Fitting a nanobody to a NifB-domain protein

A surface that mixes oily and charged groups poses a chemical problem: a binder must cover the hydrocarbon without stranding a charge away from water. Our target, a NifB-domain protein from Eubacteriales, has such a site, with leucines and isoleucines lying near glutamates, lysines and arginine. All structures and outcomes here are computed predictions, not assay results.

The target sequence is: MKYNVAVASSDGKLVNRHFGRAEKFYIYEIADKTFSFIEERDTKAICNGGSHEESDFNSTIELLKDCQIVIVSQIGYAAEKYIGERGLVALEIPGFIDEVLEKLSKRVNLIFKGVK

The starting nanobody is: QVQLVESGGGLVQAGDSLRLSCAASGRYVPILTMAWFRQAPGKEREFVAAIDFLFGSTYYADSVRGRFTISKDNAKNTVNLRMNSLKSEDTAIYYCAAAAVYREGGPTREENYYYWGQGTQVTVSS

Structure prediction before any mutation:
């Protein structure tokens, strides 16, 4: 199985951005218990003073439509539910990207076990 | 749309063992953390145990460590709580809870769980 994983990061080294404030996502492929970098994608931040509609997440969902997982430092419950219902699973794991992906690459199949 | 159904509660004597089960069903996003909380009469609901599905880490309240074991059964989409050496202080309604987002470092706070079962009564007579 191959998975595309988006990482919210300001520097390409740390998982350090809130889902709603991320302006860059670093895209990785996980396959065969290993990972590789694909590309960087730019986006506009969703958050405009704290209040937003559920539809405001649609631009990020479209940007990441080929991804199954997004890794962030923080995500609110409303955003997590909205994107999860649309096939994008959020993981709240701050830390070094390579360490997070090393651990995730070995267990990523378990995330989707039993989900349609 | 996630549904959580607890089973296995009942009346037992101090020193007995009991096994609680929680089955998750319905069409839903992946569930990555499941936990047990309990509420004794006149007390606030408190954390008992949690297991994360991504890394298999387990977490226990100090009051149950060494006596209770949380585990998962992937074949049945079930989380179990084996409770050994039960005491009258363990008398409570036990609630299963689930979260769809993996949240490192925070499995003990009830506000981190979206989905809750109806609870199952455990009564330990001395």
């Amino acid at each position: 199985m191959k998975y595309n994983v988006a990482v919210a990061s300001s520097d390409g080294k740390l998982v350090n951005r809130h889902f709603g404030r991320a302006e860059k996502f670093y895209i990785y492929e996980i396959a065969d218990k290993t990972f590789s970098f694909i590309e960087e994608r730019d986006t506009k931040a969703i958050c405009n003073g704290g209040s937003h509609e559920e539809s405001d997440f649609n631009s990020t969902i479209e940007l990441l439509k080929d991804c199954q997982i997004v890794i962030v430092s923080q995500i609110g419950y409303a955003a997590e539910k909205y994107i999860g219902e649309r096939g994008l699973v959020a993981l709240e794991i701050p830390g070094f990207i390579d360490e997070v992906l090393e651990k995730l690459s070995k267990r990523v199949n378990l995330i989707f076990k039993g989900v349609k | 749309q996630v549904q959580l159904v607890e089973s296995g509660g009942g009346l037992v004597q101090a020193g007995d063992s009991l096994r609680l089960s929680c089955a998750a069903s319905g069409r839903y996003v992946p569930i990555l953390t499941m936990a047990w909380f309990r509420q004794a009469p006149g007390k606030e609901r408190e954390f008992v145990a949690a297991i994360d599905f991504l890394f298999g880490s387990t977490y226990y309240a100090d009051s149950v460590r060494g006596r209770f074991t949380i585990s998962k059964d992937n074949a049945k989409n079930t989380v179990n709580l084996r409770m050994n050496s039960l005491k009258s202080e363990d008398t409570a309604i036990y609630y299963c809870a689930a979260a769809a987002v993996y949240r490192e470092g925070g499995p003990t706070r009830e506000e981190n769980y979206y989905y809750w079962g109806q609870g199952t009564q455990v009564t330990v007579s001395s």

Numbering runs sequentially along each chain, not by an antibody scheme. In the starting model, the binder's CDR1 and CDR2 loops meet the target around Ile111, while CDR3 reaches from Tyr77 and Glu80 to the target strand spanning Val89 to Glu92. Each mutant is made from, and compared with, the best design so far, called the parent.

Would you expect L54F to destabilise the complex? Yes, it is predicted to. Leu54, in CDR2, nestles among the target's Leu104, Arg107 and Ile111, and its backbone hydrogen-bonds to Arg107. With phenylalanine, the binder has no reliable placement. The rigid ring may fit this space poorly, although it is just as oily.

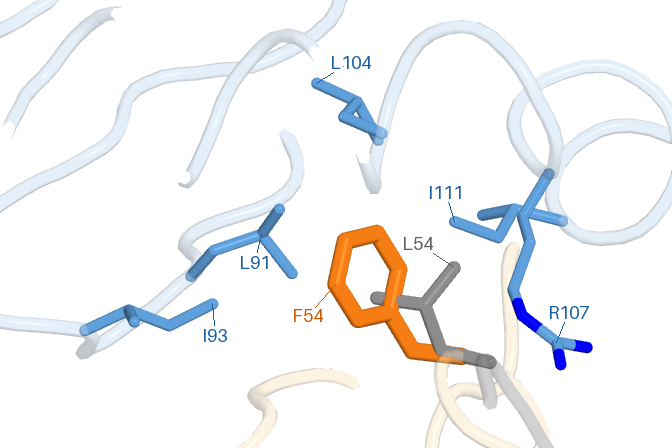
L54F near the target's Leu104, Arg107 and Ile111, with the old side chain gray, the new one orange and target residues blue. Each close-up shows one of several predicted models, with close polar atoms joined by dashes; some don't hold up in repeat predictions, and the text doesn't count them.

Can you tell whether Y102P damages the interface? Yes, predicted binding suffers. Tyr102, in CDR3, pairs its backbone with that of the target's Glu92 and leans on Ile93. The mutant cannot be placed with confidence. Proline lacks an amide hydrogen and restricts the backbone, so it probably spoils the pairing.

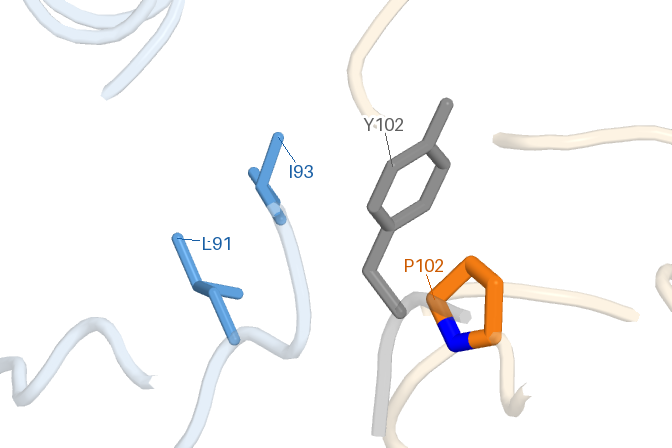
Y102P laid onto the parent's pose, beside the target's Leu91 and Ile93.

Does the Y114N mutant bind more tightly or more loosely than its parent? Far more tightly, by prediction, and it becomes the parent. In CDR3, Tyr114 rests against the target's Tyr77, whereas Asn114 hydrogen-bonds to the target's Glu80. A small amide is a natural donor for a carboxylate.

The gain may also reflect a wider resettling. The binder's Tyr28, Phe55 and Glu111 now touch the target's Lys116, Ile93 and Tyr77 respectively, while its Leu54 stops pressing against the target's Leu104 and Arg107.

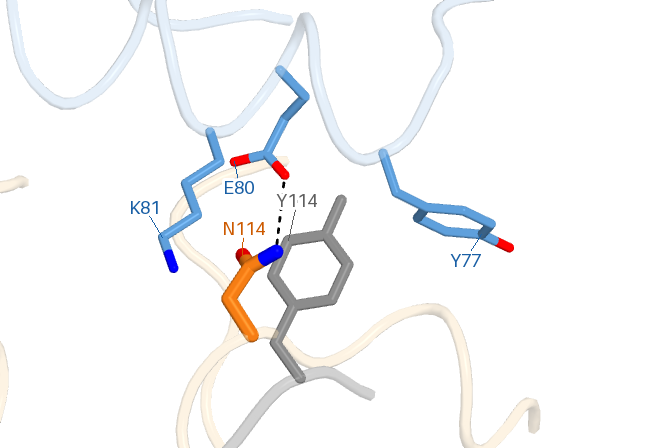
Y114N with the target's Tyr77, Glu80 and Lys81.

Does A100L/R103D improve binding? No, predicted binding is far worse, and no dependable pose emerges. In CDR3, Ala100 only grazes the target's Val89, but Arg103 forms a salt bridge with the target's Glu92, hydrogen-bonds to the Ile75 backbone and lies against Tyr77. Aspartate would bring a negative charge toward Glu92, a plausible cause, though Leu100 may share the blame.

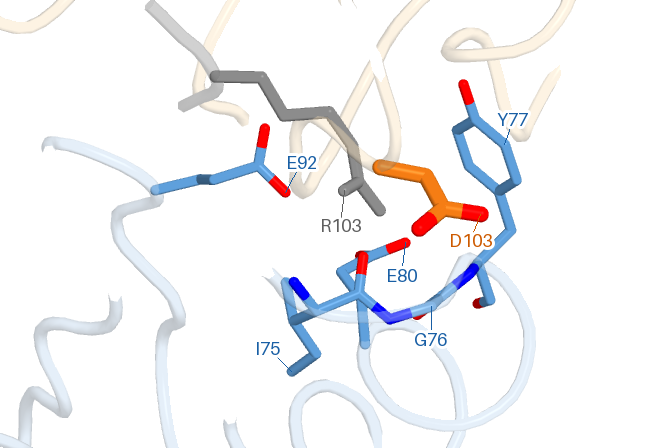
R103D laid onto the parent's pose, near the target's Ile75, Tyr77 and Glu92.

Would you expect V101I/Y102F/R103K to destabilise the complex? Yes, the predicted loss is large. This CDR3 stretch follows the target's strand: Val101 touches the target's Glu80 and Ala90, Tyr102 pairs with the Ala90 and Glu92 backbones, and Arg103 bridges to Glu92. The substitutions look mild, yet the pose becomes uncertain. Lysine keeps the charge but lacks arginine's flat, hydrogen-bonding head, which may matter, although the three effects cannot be separated.

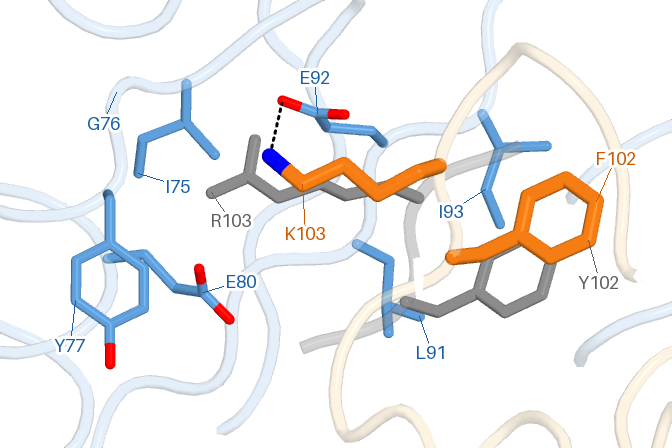
R103K and Y102F near the target's Ile75, Glu92 and Ile93.

Can you tell whether A100R/E111M damages the interface? No, it benefits predicted binding, and both substitutions carry forward. Where alanine hardly reached the target, Arg100 forms a salt bridge with the target's Glu80 and lies against Gly84. Met111, also in CDR3, touches the target's Tyr77 as glutamate did, but offers the ring an uncharged partner. Either could help, and together they prevail despite the binder's Tyr28 leaving the target's Lys116.

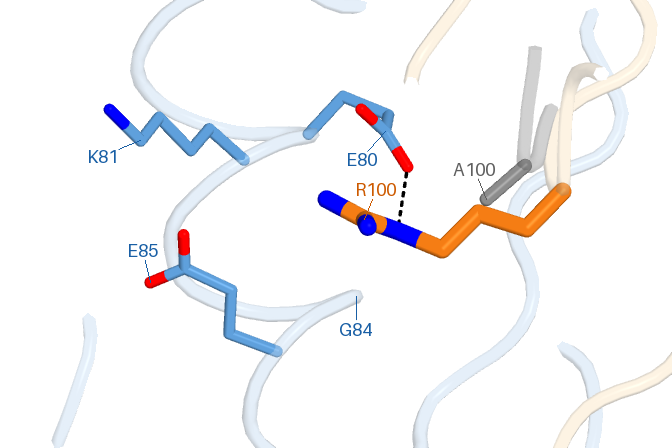
A100R with the target's Glu80, Lys81, Gly84 and Glu85.

Does the L54K/R103E mutant bind more tightly or more loosely? Far more loosely, according to the prediction, with no trustworthy pose. Leu54 lies against the target's Leu91 and Ile111, oily surroundings that should suit a lysine's charge poorly. Glu103 replaces the partner of the target's Glu92 with a like charge. Either could explain the loss.

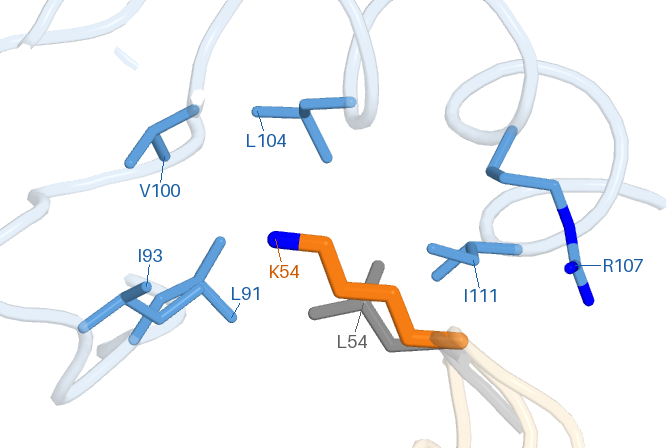
L54K laid onto the parent's pose, near the target's Leu91, Arg107 and Ile111.

Does V101I/N114G improve binding? No, predicted binding is worse. Ile101 touches the target's Glu80 and Ala90 just as valine does, but Gly114 has no side chain to hydrogen-bond with Glu80. That lost bond is the clearest suspect, though isoleucine's extra bulk may contribute. Renewed contact between the binder's Leu54 and the target's Leu104 and Arg107 does not compensate.

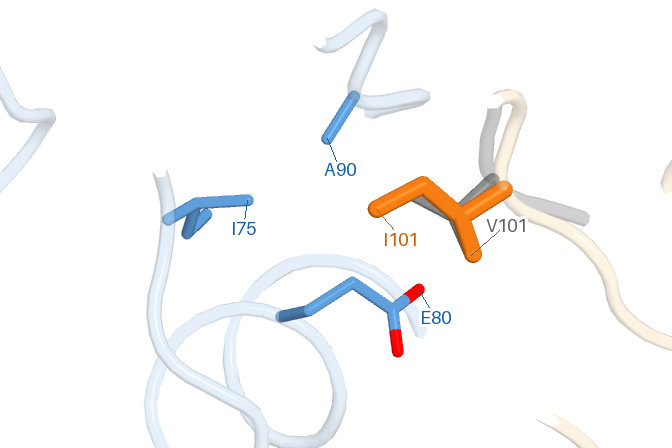
V101I with the target's Ile75, Glu80 and Ala90.

Would you expect P30Y/Y102V/R103W to destabilise the complex? Yes, severely so in the prediction, which finds no settled pose. Pro30, in CDR1, tucks among the target's Val89, Ile111, Phe112 and Val115, where tyrosine may be too large. Val102 offers less surface to the target's Leu91 and Ile93, and Trp103 cannot form a salt bridge with Glu92. No single culprit can be picked out.

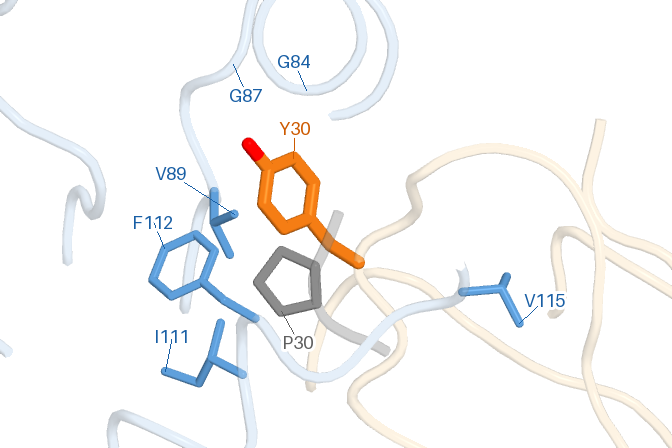
P30Y among the target's Val89, Ile111, Phe112 and Val115.

Can you tell whether Y102F/E104P/P107Q damages the interface? No, predicted binding improves, and this mutant becomes the parent. Phe102 keeps the backbone pairing with the target's Ala90 and Glu92 and the contact with Leu91 and Ile93, so the hydroxyl seems dispensable. Pro104, like the glutamate it replaces, only brushes the target's Glu92, and binder position 107 stays clear of the target with either residue.

Elsewhere, the binder's Tyr28 regains the target's Lys116, and its Leu54 and Phe55 settle against the target's Arg107, with Leu54 leaving Leu91. Removing an acid near Glu92 or reshaping CDR3 might help, but the contacts single out no cause.

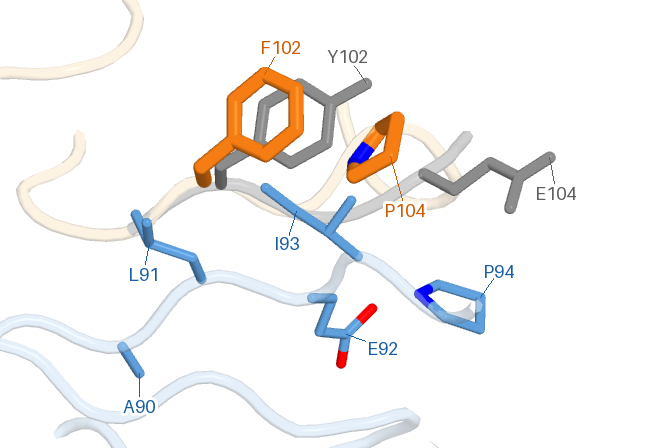
Y102F and E104P along the target's Ala90 to Pro94.

Does the R100N mutant bind more tightly or more loosely? More loosely, the prediction says. Arg100 bridges to the target's Glu80, hydrogen-bonds to the Lys81 backbone and covers Gly84. Short, neutral asparagine only skims this area. Because the substitution stands alone, it is good evidence that arginine contributes, presumably through reach and charge.

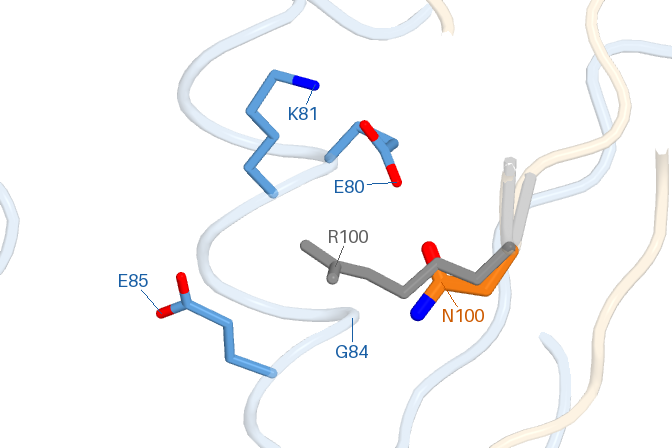
R100N near the target's Glu80, Lys81 and Gly84.

Does L32Y/R100N/P104L improve binding? No, predicted binding is far worse, and the binder's placement is unreliable. Leu32, in CDR1, sits against the target's Val89, Leu91 and Ile111, where tyrosine would introduce bulk and a polar hydroxyl. Asn100 is already costly alone, so the further loss probably comes from Tyr32 or from replacing Pro104, which has little target contact but may shape its loop.

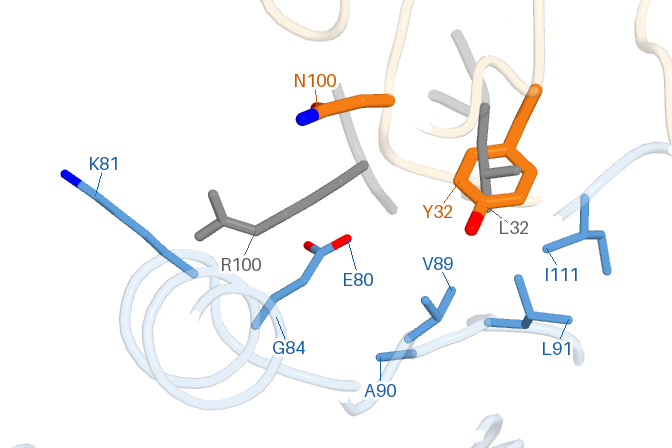
L32Y and R100N near the target's Glu80, Val89, Leu91 and Ile111.

Would you expect L32F to destabilise the complex? Yes, the modelled complex is less stable. Phe32 still touches the target's Val89, Leu91 and Ile111, but the binder's Pro30 loses Ile111 and its Tyr28 loses the target's Lys116. The larger ring seems to nudge the rest of CDR1 away, even without a hydroxyl.

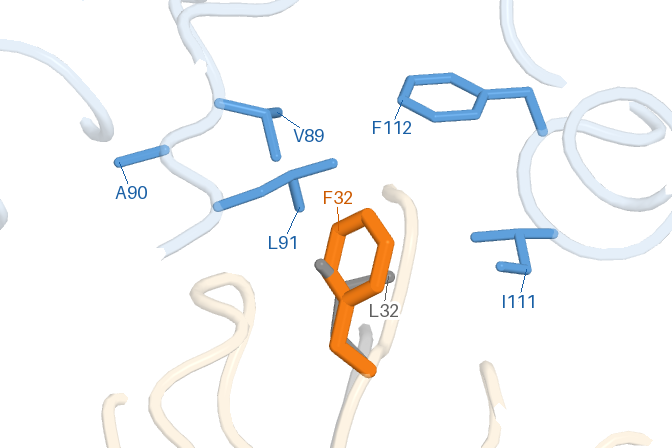
L32F with the target's Val89, Leu91 and Ile111.

Can you tell whether N112V damages the interface? Yes, binding is expected to suffer. Asn112, in CDR3, scarcely meets the target's Tyr77, while valine sits firmly against it. The contacts do not explain the loss, and they show that added contact need not bring a better prediction.

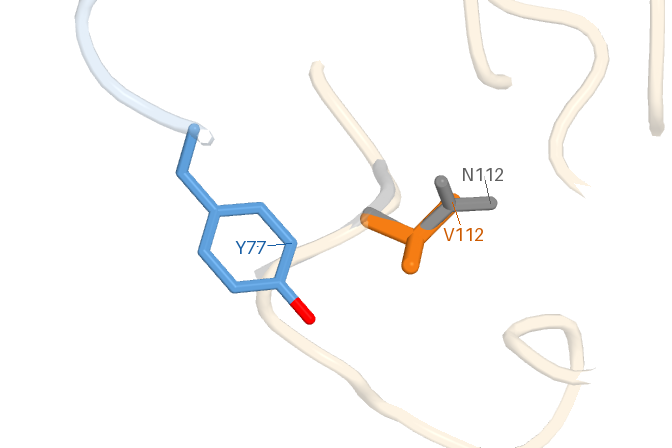
N112V beside the target's Tyr77.

Does the V101L mutant bind more tightly or more loosely? It is computed to bind more loosely. Leu101 keeps the target's Glu80 and Ala90 and also reaches Ile75, while the binder's Asn112 gains a hydrogen bond to the target's Tyr77. However, Arg100 loses its bond to the target's Lys81 backbone, and Arg103 leaves Tyr77. The larger side chain apparently disturbs the binder's nearby arginines.

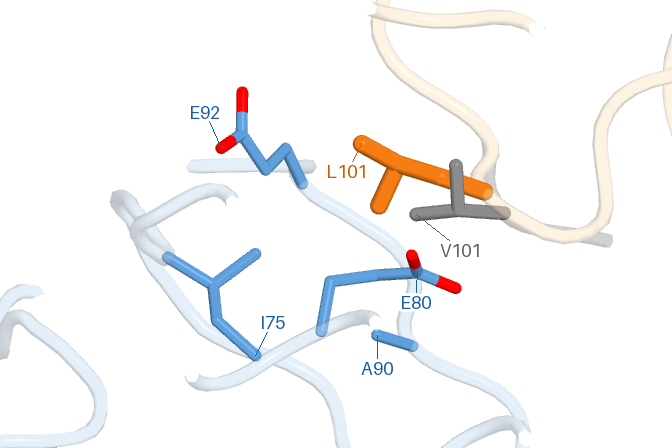
V101L among the target's Ile75, Glu80, Ala90 and Glu92.

Does L54I/F55Y/R100E improve binding? No, predicted binding weakens. In CDR2, Ile54 keeps the target's Ile111, gains Leu91 and trades close contact with Arg107 for a hydrogen bond from its own backbone. Tyr55 lies against the target's Lys103, whereas phenylalanine lay against Arg107. Glu100 turns the salt bridge with the target's Glu80 into a meeting of like charges, the likeliest cause, though it is not isolated.

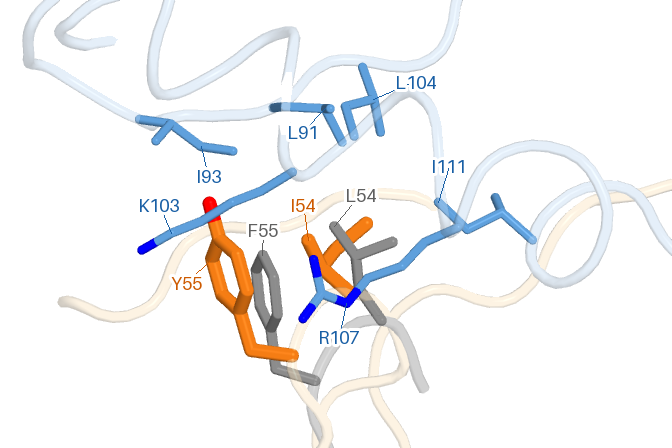
L54I and F55Y near the target's Leu91, Lys103, Arg107 and Ile111.

Would you expect F55D/R100H/R103F to destabilise the complex? Yes, the predicted damage is large, leaving no credible pose. Asp55 removes the ring resting on the target's Arg107. Histidine is shorter than arginine and mostly neutral, and phenylalanine is uncharged, so the salt bridges to the target's Glu80 and Glu92 are probably lost together.

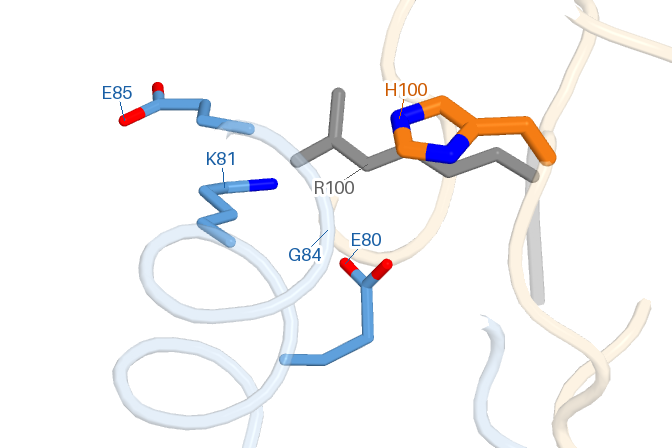
R100H laid onto the parent's pose, near the target's Glu80, Lys81 and Gly84.

Can you tell whether R27L/Y28R/F102M damages the interface? Yes, modelled binding suffers. In CDR1, Arg27 hydrogen-bonds to the target's Lys113 backbone and pairs its own backbone with Lys116, against which Tyr28 rests. Leu27 and Arg28 only graze that end of the target. Met102 preserves phenylalanine's contacts, which points toward the CDR1 changes without proving them responsible.

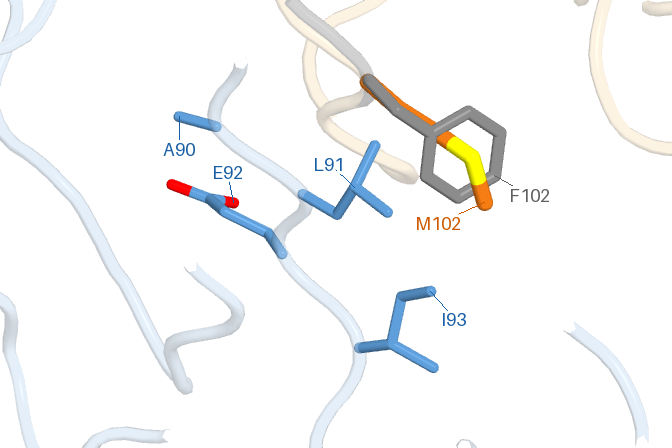
F102M along the target's Ala90, Leu91, Glu92 and Ile93.

The best design overall carries A100R/Y102F/E104P/P107Q/E111M/Y114N, all in CDR3. It is predicted to bind far better than the starting nanobody, with a confidently modelled interface.

Its sequence is: QVQLVESGGGLVQAGDSLRLSCAASGRYVPILTMAWFRQAPGKEREFVAAIDFLFGSTYYADSVRGRFTISKDNAKNTVNLRMNSLKSEDTAIYYCAAARVFRPGGQTREMNYNYWGQGTQVTVSS

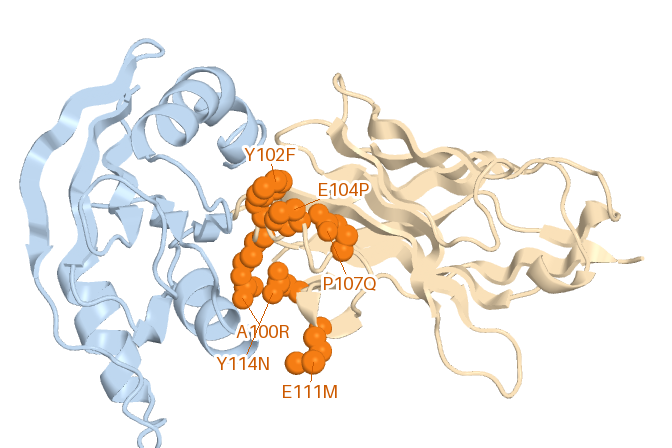
The final complex, with the target pale blue, the binder pale orange and side chains that differ from the start as orange spheres.

So what does this target want? The predictions favor pairing its glutamates with donors and positive charges: the binder's Arg100 and Asn114 for Glu80, and Arg103 for Glu92. Every mutant replacing Arg103 fares far worse, though each also carries other substitutions. Along the target's strand, the models favor a compact valine at binder position 101 and, at 102, a residue such as phenylalanine that pairs its backbone while covering Leu91 and Ile93.

On the oily patch around the target's Ile111, they favor modest nonpolar side chains, namely the binder's Pro30, Leu32 and Leu54. At the margins, the best design sets Phe55 against the target's Arg107, Met111 against Tyr77, and Arg27 and Tyr28 against the target's C-terminal end. The predictions argue against acids facing the glutamates, proline in the paired backbone, aromatic rings at binder positions 32 and 54, and extra bulk that wins one contact by displacing its neighbours.